# Substitutions in a minibinder against ArsH

The target is the arsenical resistance protein ArsH from Balneolaceae.

Target sequence: MLLFNGSLHNVDQDENSFLATVYDHVLQESQDNDLDVNQVDLSKTEVPFFDPYDQTAPEHVEHLIQQFSTEELQIWIAPLYHGSIPGVMKNALDWLQLTSKNESPYLTDKKIGLICISDGTFGIQGINAMTAIAHTLRAWVLPYSIPINKLEAQVRNPDHLASYYRSKIKLMVQLLKEESLKNSQSV

Starting binder sequence: SMSPPELVAAAPNLQDAINALLRRMVQVDRPAVNRALEEALRELAKEADPKQKELIEAALIVLEGRR

Predicted structure:
Amino acid sequence: MLLFNGSLHNVDQDENSFLATVYDHVLQESQDNDLDVNQVDLSKTEVPFFDPYDQTAPEHVEHLIQQFSTEELQIWIAPLYHGSIPGVMKNALDWLQLTSKNESPYLTDKKIGLICISDGTFGIQGINAMTAIAHTLRAWVLPYSIPINKLEAQVRNPDHLASYYRSKIKLMVQLLKEESLKNSQSV
Amino acid sequence: SMSPPELVAAAPNLQDAINALLRRMVQVDRPAVNRALEEALRELAKEADPKQKELIEAALIVLEGRR
């Protein structure tokens, strides 16, 4: 399974970042379900601007593209920036153009769970933006997305991630795992 | 579309019953369906193993948040 940090927030630093808290719960829940997790973290990956007129990729960008193309199950985590996803996230996804002539181009037949973090109730805007991108890249988006209201999660629970959102993450991982089992079992 | 009790009856085992209820839960958010899902999940919990009980409790927490 691919776990995608679509932001420059460093998820490995234990500085009580809320995005890092969400990311760690998804990672832990995925590992507890015996999923092999490959991570794409934009805080650790220097992705140059995609130029359609010069599509020469550095080796670490080629590796990122390979991770997206190989992993049948994915969870994308993004903060909401100005009503949408971060620009760095869109730029990283633009590099999937290099797979356009592959036998299975872009994100064809991938199953993707979406998580968006906002300071209010507008996380659905980031979910909608990611859904449109994922569908255009030929992926299947899990019909269960998680817009997280950070202000609600912090006010109700001093642990930074309320049991309500931890429960939603557990359900998302289970639903993705079930889709993997369906693909390994014939119709 | 099958009701929550019908989904449980059609499932070949307890895990498949839980998964069918989870799929229905993400497809429909209506008070009557949510109540039927809660009732079916609580009945399955009586025979569930510890991992299945954790999954059922997570589903019940999310359903309670819909109220």

Every structure and binding outcome here is a computed prediction, with no affinity measurement behind it.

## Round 1: p.Lys51Gln

Lys51, in the binder's fourth helix, only grazed target Asp32. With glutamine there, the design came out far behind in the prediction, and the starting sequence remained the parent, meaning the best design so far. The variant could not be placed reliably on the target. Losing a positive charge near an acidic residue may have mattered, but so light a contact hardly explains the size of the drop.

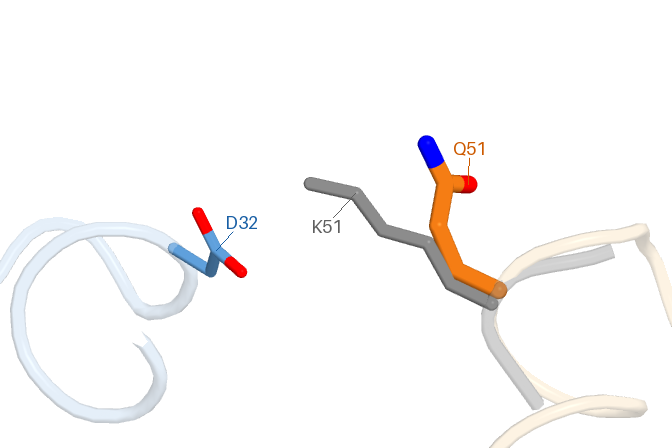
The p.Lys51Gln substitution beside target Asp32, with the old side chain in gray, the new one in orange and target residues in blue. The close-ups each come from a single predicted structure, whose polar contacts are dashed; only those that persist from model to model count as bonds in the text.

## Round 2: p.Val26Ala

Val26, in the binder's second helix, rested against target Tyr144. Predicted affinity decreased with alanine, so valine stayed. Ala26 still reached Tyr144, but its methyl group probably covered less of the aromatic ring than branched valine had.

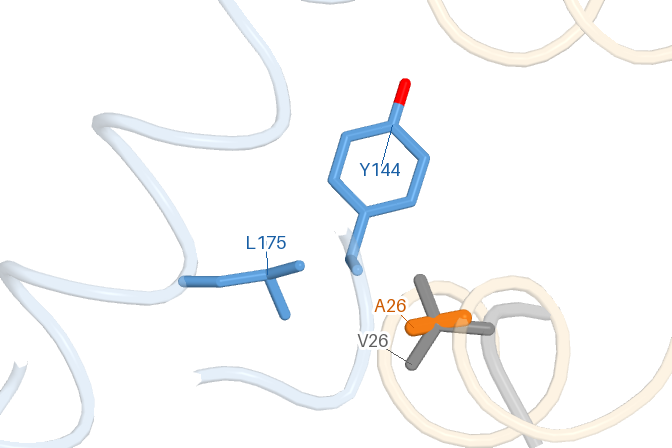
The p.Val26Ala substitution with target Tyr144 and Leu175.

## Round 3: p.Arg30Glu

Arg30 sat in a binder loop and had no lasting contact with the target. The glutamate variant was expected to be a stronger binder and became the parent. Glu30 had no stable partner on the target either, so contacts do not explain the gain. The charge reversal may have acted through long-range electrostatics or the loop's conformation.

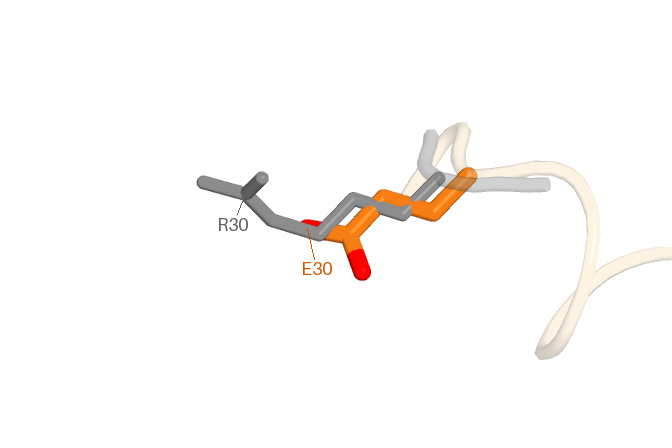
The p.Arg30Glu substitution, with no target residue near enough to draw.

## Round 4: p.Glu64Asp

Glu64, in the binder's fourth helix, did not engage the target consistently. Shortening it to aspartate left predicted affinity essentially unchanged, and the parent was kept. Asp64 also stayed clear of the target, and preserving the charge at such a position presumably disturbed little.

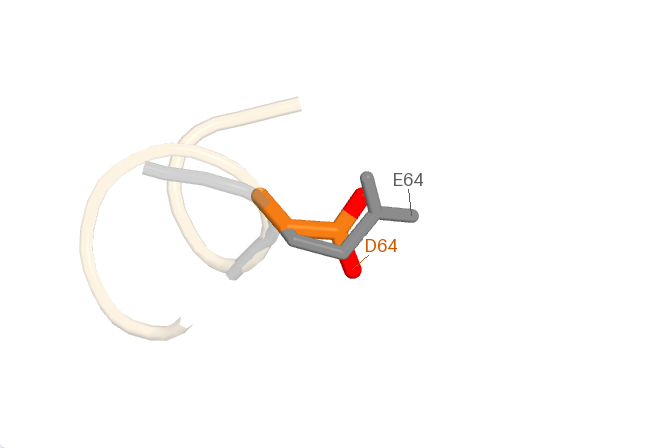
The p.Glu64Asp substitution, with no target residue in drawing range.

## Round 5: p.Ala59Met

Ala59, also in the binder's fourth helix, just brushed target Leu171. Methionine came out ahead in the prediction and was carried forward alongside Glu30. Met59 settled against Leu171, while binder Leu22 gained contact with target Leu175 and binder Leu55 lost contact with target Lys170. The long, flexible, nonpolar side chain likely filled space that alanine had left open, burying more hydrophobic surface.

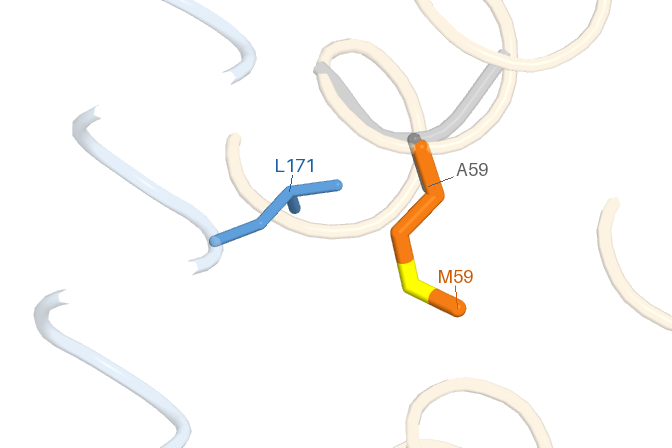
The p.Ala59Met substitution next to target Leu171.

## Round 6: p.Ile61His

Binder Ile61 lay against target Tyr164 and Ser167. With histidine, the design finished about level with the parent in the prediction, and isoleucine was retained. His61 kept those neighbors, reached target Ser163 and formed a hydrogen bond to Ser167. That bond may only have repaid the cost of partly burying a polar ring: extra contacts need not bring a net gain.

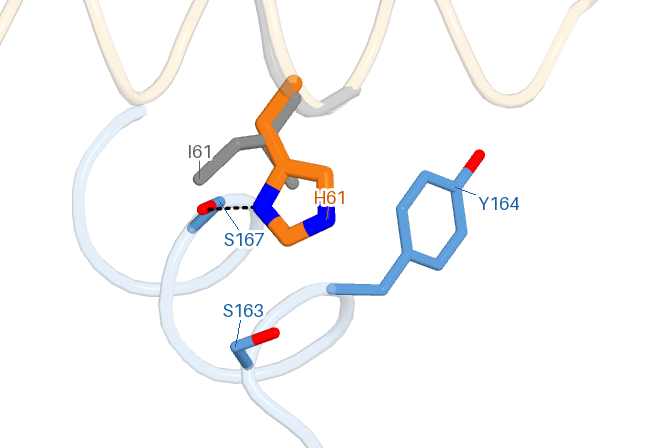
The p.Ile61His substitution with target Ser163, Tyr164 and Ser167.

## Round 7: p.Leu22Arg

Leu22, in the binder's second helix, nestled among target Leu171, Gln174 and Leu175. Arginine caused a large decrease in predicted affinity and was discarded. No dependable bound arrangement emerged. A long, charged side chain probably suited this site poorly, since the target's leucines offer nothing to replace the water around a buried charge.

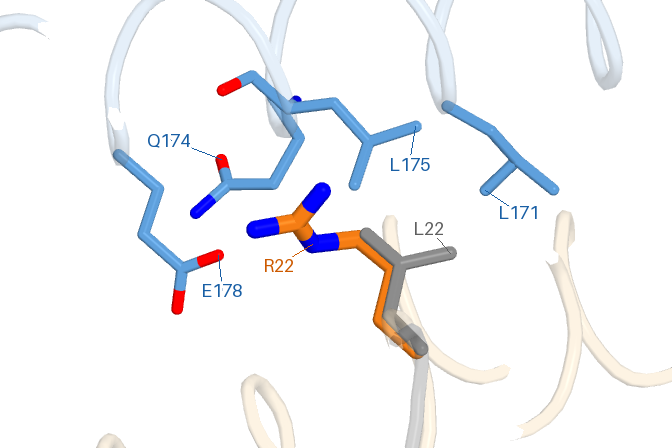
The p.Leu22Arg variant laid onto the earlier design's pose, with target Leu171, Gln174, Leu175 and Glu178.

## Round 8: p.Leu22Asn

The same binder leucine, touching target Leu171, Gln174 and Leu175, was next replaced by asparagine. This variant was expected to be a much weaker binder, so Leu22 remained. Asn22 only skimmed Leu171. Binder Asn19 also lost its hydrogen bond to target Gln174, and binder Met25 came away from Leu171. Asparagine is roughly leucine-shaped but smaller and polar, which suggests that nonpolar packing here helped hold the second helix in place.

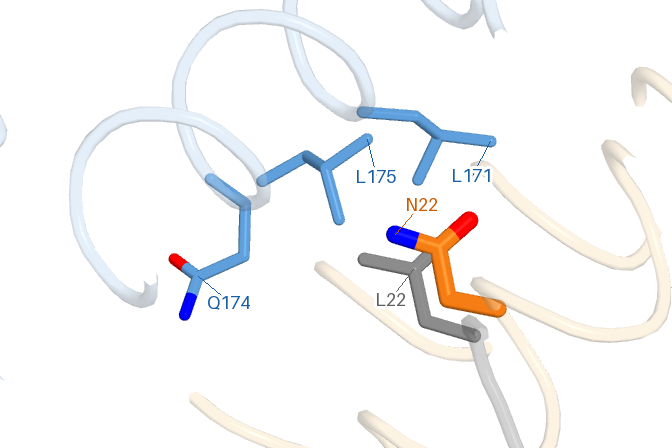
The p.Leu22Asn substitution among target Leu171, Gln174 and Leu175.

## Round 9: p.Leu55Gln

In the parent, Leu55 of the binder's fourth helix leaned on target Gln174. Predicted affinity decreased sharply with glutamine, and the substitution was dropped. Gln55 kept that contact and added a hydrogen bond to Gln174. However, binder Asn19 lost its own bond to Gln174, binder Leu22 parted from that residue, and binder Met25 left target Leu171. The new amide may have competed for Gln174 and unsettled the surrounding packing.

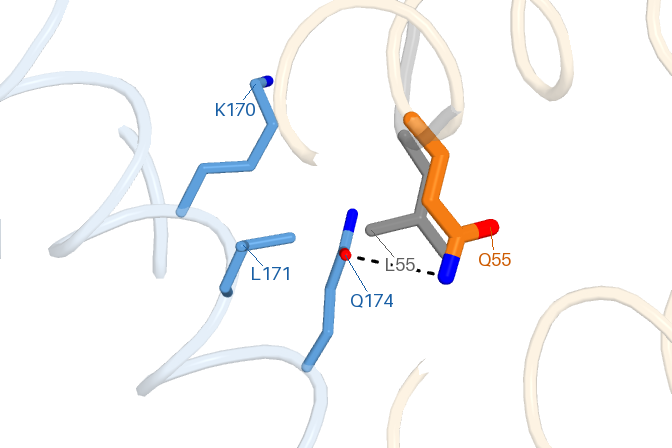
The p.Leu55Gln substitution with target Lys170, Leu171 and Gln174.

## Round 10: p.Ala58Val

Binder Ala58 sat against Ser167 and Lys170 in a target helix. The valine design fell far behind the parent in the prediction and was not kept. Its position on the target was uncertain. The helices probably approached too closely here for a branched side chain, and valine also favors helices less than alanine does.

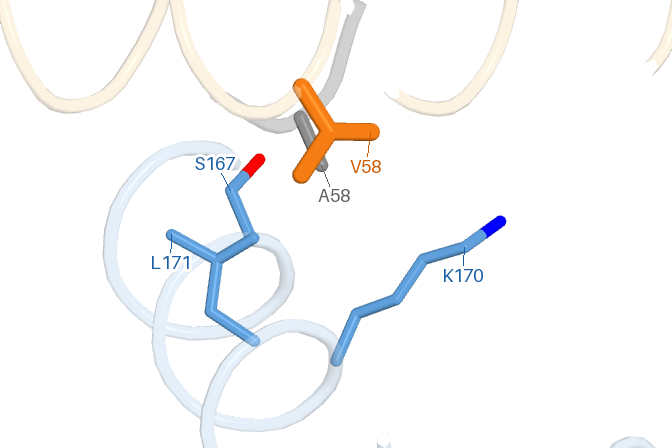
The p.Ala58Val substitution facing target Ser167, Lys170 and Leu171.

## Round 11: p.Lys51Glu

In the current parent, binder Lys51 lay near the similarly charged target Lys177. With glutamate, the design was expected to be a weaker binder, and lysine stayed. Glu51 found no lasting partner, although it removed the like-charge pairing. Target Asp32 and Asp34 were also nearby, so a preference for positive charge would fit both substitutions here. It would not explain why neutral glutamine, tested in an earlier parent, produced the larger drop.

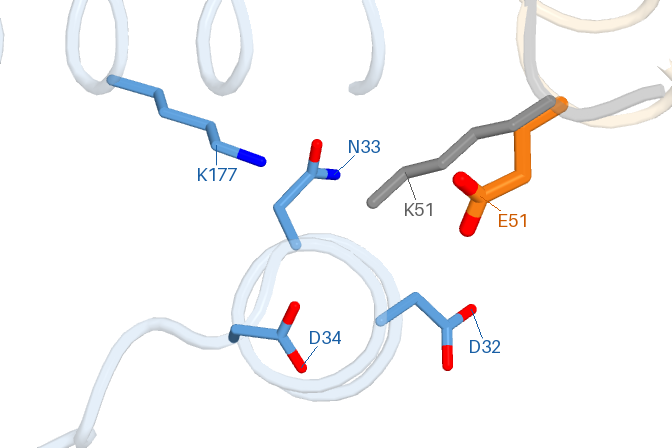
The p.Lys51Glu substitution with target Asp32, Asn33, Asp34 and Lys177.

## Round 12: p.Leu22Tyr

Tyrosine took the place of binder Leu22, which contacted target Leu171, Gln174 and Leu175. A steep decrease in predicted affinity followed, leaving the parent unchanged. The modelled complex had no trustworthy arrangement. The rigid ring and its hydroxyl were probably too bulky or too polar. Together with arginine and asparagine, this pointed to a site selective for both size and nonpolar character.

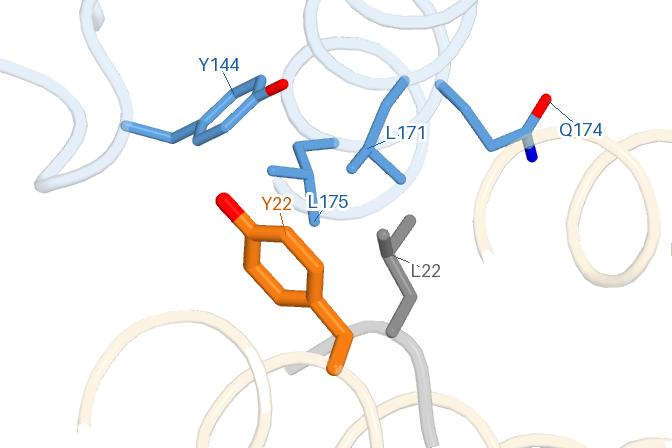
The p.Leu22Tyr substitution with target Tyr144, Leu171, Gln174 and Leu175.

## Round 13: p.Met59Gln

Binder Met59 pressed against target Leu171. Changing it to glutamine put the design far behind in the prediction, so methionine was retained. The variant had no convincing placement on the target. Glutamine has similar reach but ends in a polar amide, so methionine's advantage over alanine likely came from added nonpolar surface and not length alone.

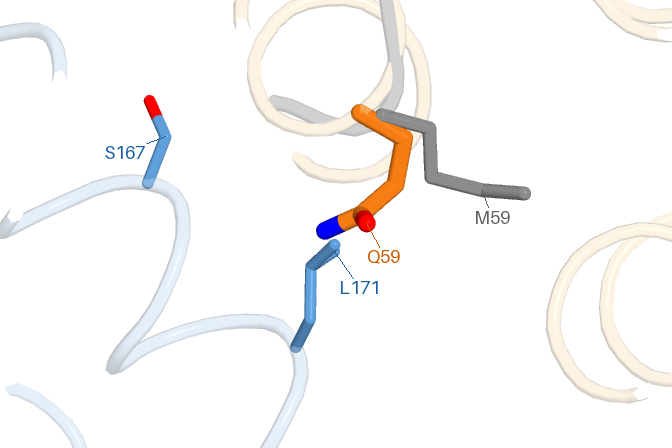
The p.Met59Gln variant laid onto the earlier design's pose, with target Ser167 and Leu171.

## Round 14: p.Ala32Asp

Ala32, in the binder's third helix, had no persistent contact with the target. Predicted affinity increased with aspartate, and this variant became the parent. The binder's new Asp32 did not engage the target either, leaving the gain unexplained by contacts. Like p.Arg30Glu, it made this stretch of the binder more negative, which may hint at a shared electrostatic effect.

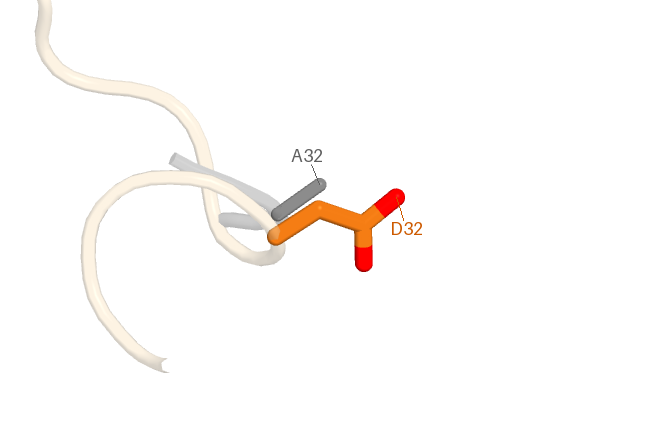
The binder's p.Ala32Asp substitution, with no target residue close enough to show.

## Round 15: p.Ala58Arg

Binder Ala58, set against target Ser167 and Lys170, was changed to arginine. The result was expected to be a far weaker binder, and alanine was kept. No reliable complex was modelled. Arginine may have been repelled by Lys170, but uncharged valine also fared badly, making lack of room the simpler inference.

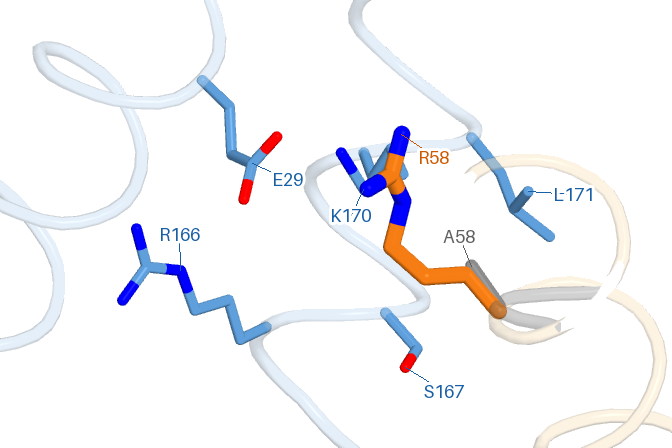
The p.Ala58Arg variant laid onto the earlier design's pose, with target Glu29, Arg166, Ser167, Lys170 and Leu171.

## The final design

The best design combined p.Arg30Glu, p.Ala59Met and p.Ala32Asp. It came out far ahead of the start in the prediction, with a confidently modelled interface.

Final binder sequence: SMSPPELVAAAPNLQDAINALLRRMVQVDEPDVNRALEEALRELAKEADPKQKELIEAMLIVLEGRR

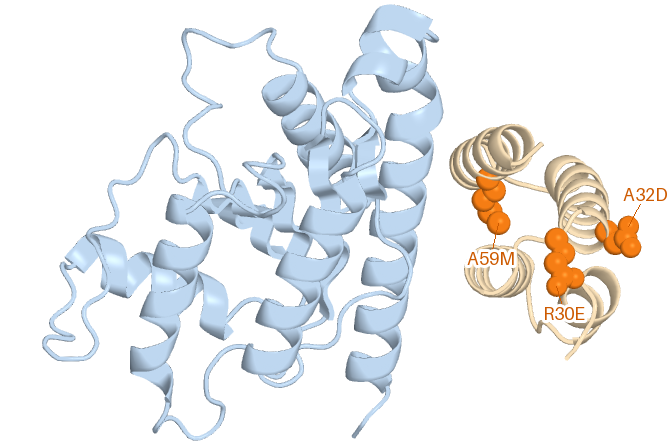
The whole final complex, with the target in pale blue, the binder in pale orange and side chains that differ from the start as orange spheres.

## What the predictions favor against ArsH

The predictions favor nonpolar packing around target Leu171, supplied by binder Leu22, Met25, Met59 and Val62. Position 22 favored leucine over charged, polar and aromatic replacements, and position 59 favored a long nonpolar side chain. Nearby, the preferred binder residues were leucine at 55 against target Gln174, valine at 26 against target Pro143 and Tyr144, and small alanine at 58 against target Ser167 and Lys170. Position 61 accepted isoleucine or histidine.

Polar contacts bordered this core. In the final model, binder Asn19 hydrogen-bonded to target Gln174 and binder Arg23 formed a salt bridge with target Glu178, though neither was varied, nor were Met25 and Val62. Binder Lys51 formed a salt bridge with target Asp34 and a hydrogen bond to the backbone of target Asp32, which may explain why lysine was preferred despite nearby target Lys177. Away from the interface, acidic residues were favored at binder positions 30 and 32, for uncertain reasons.

The predictions argue against polar side chains at binder positions 22, 55 and 59, even when a new hydrogen bond forms. They also disfavor extra bulk at 22 or 58, shrinking Val26 and removing the positive charge at 51.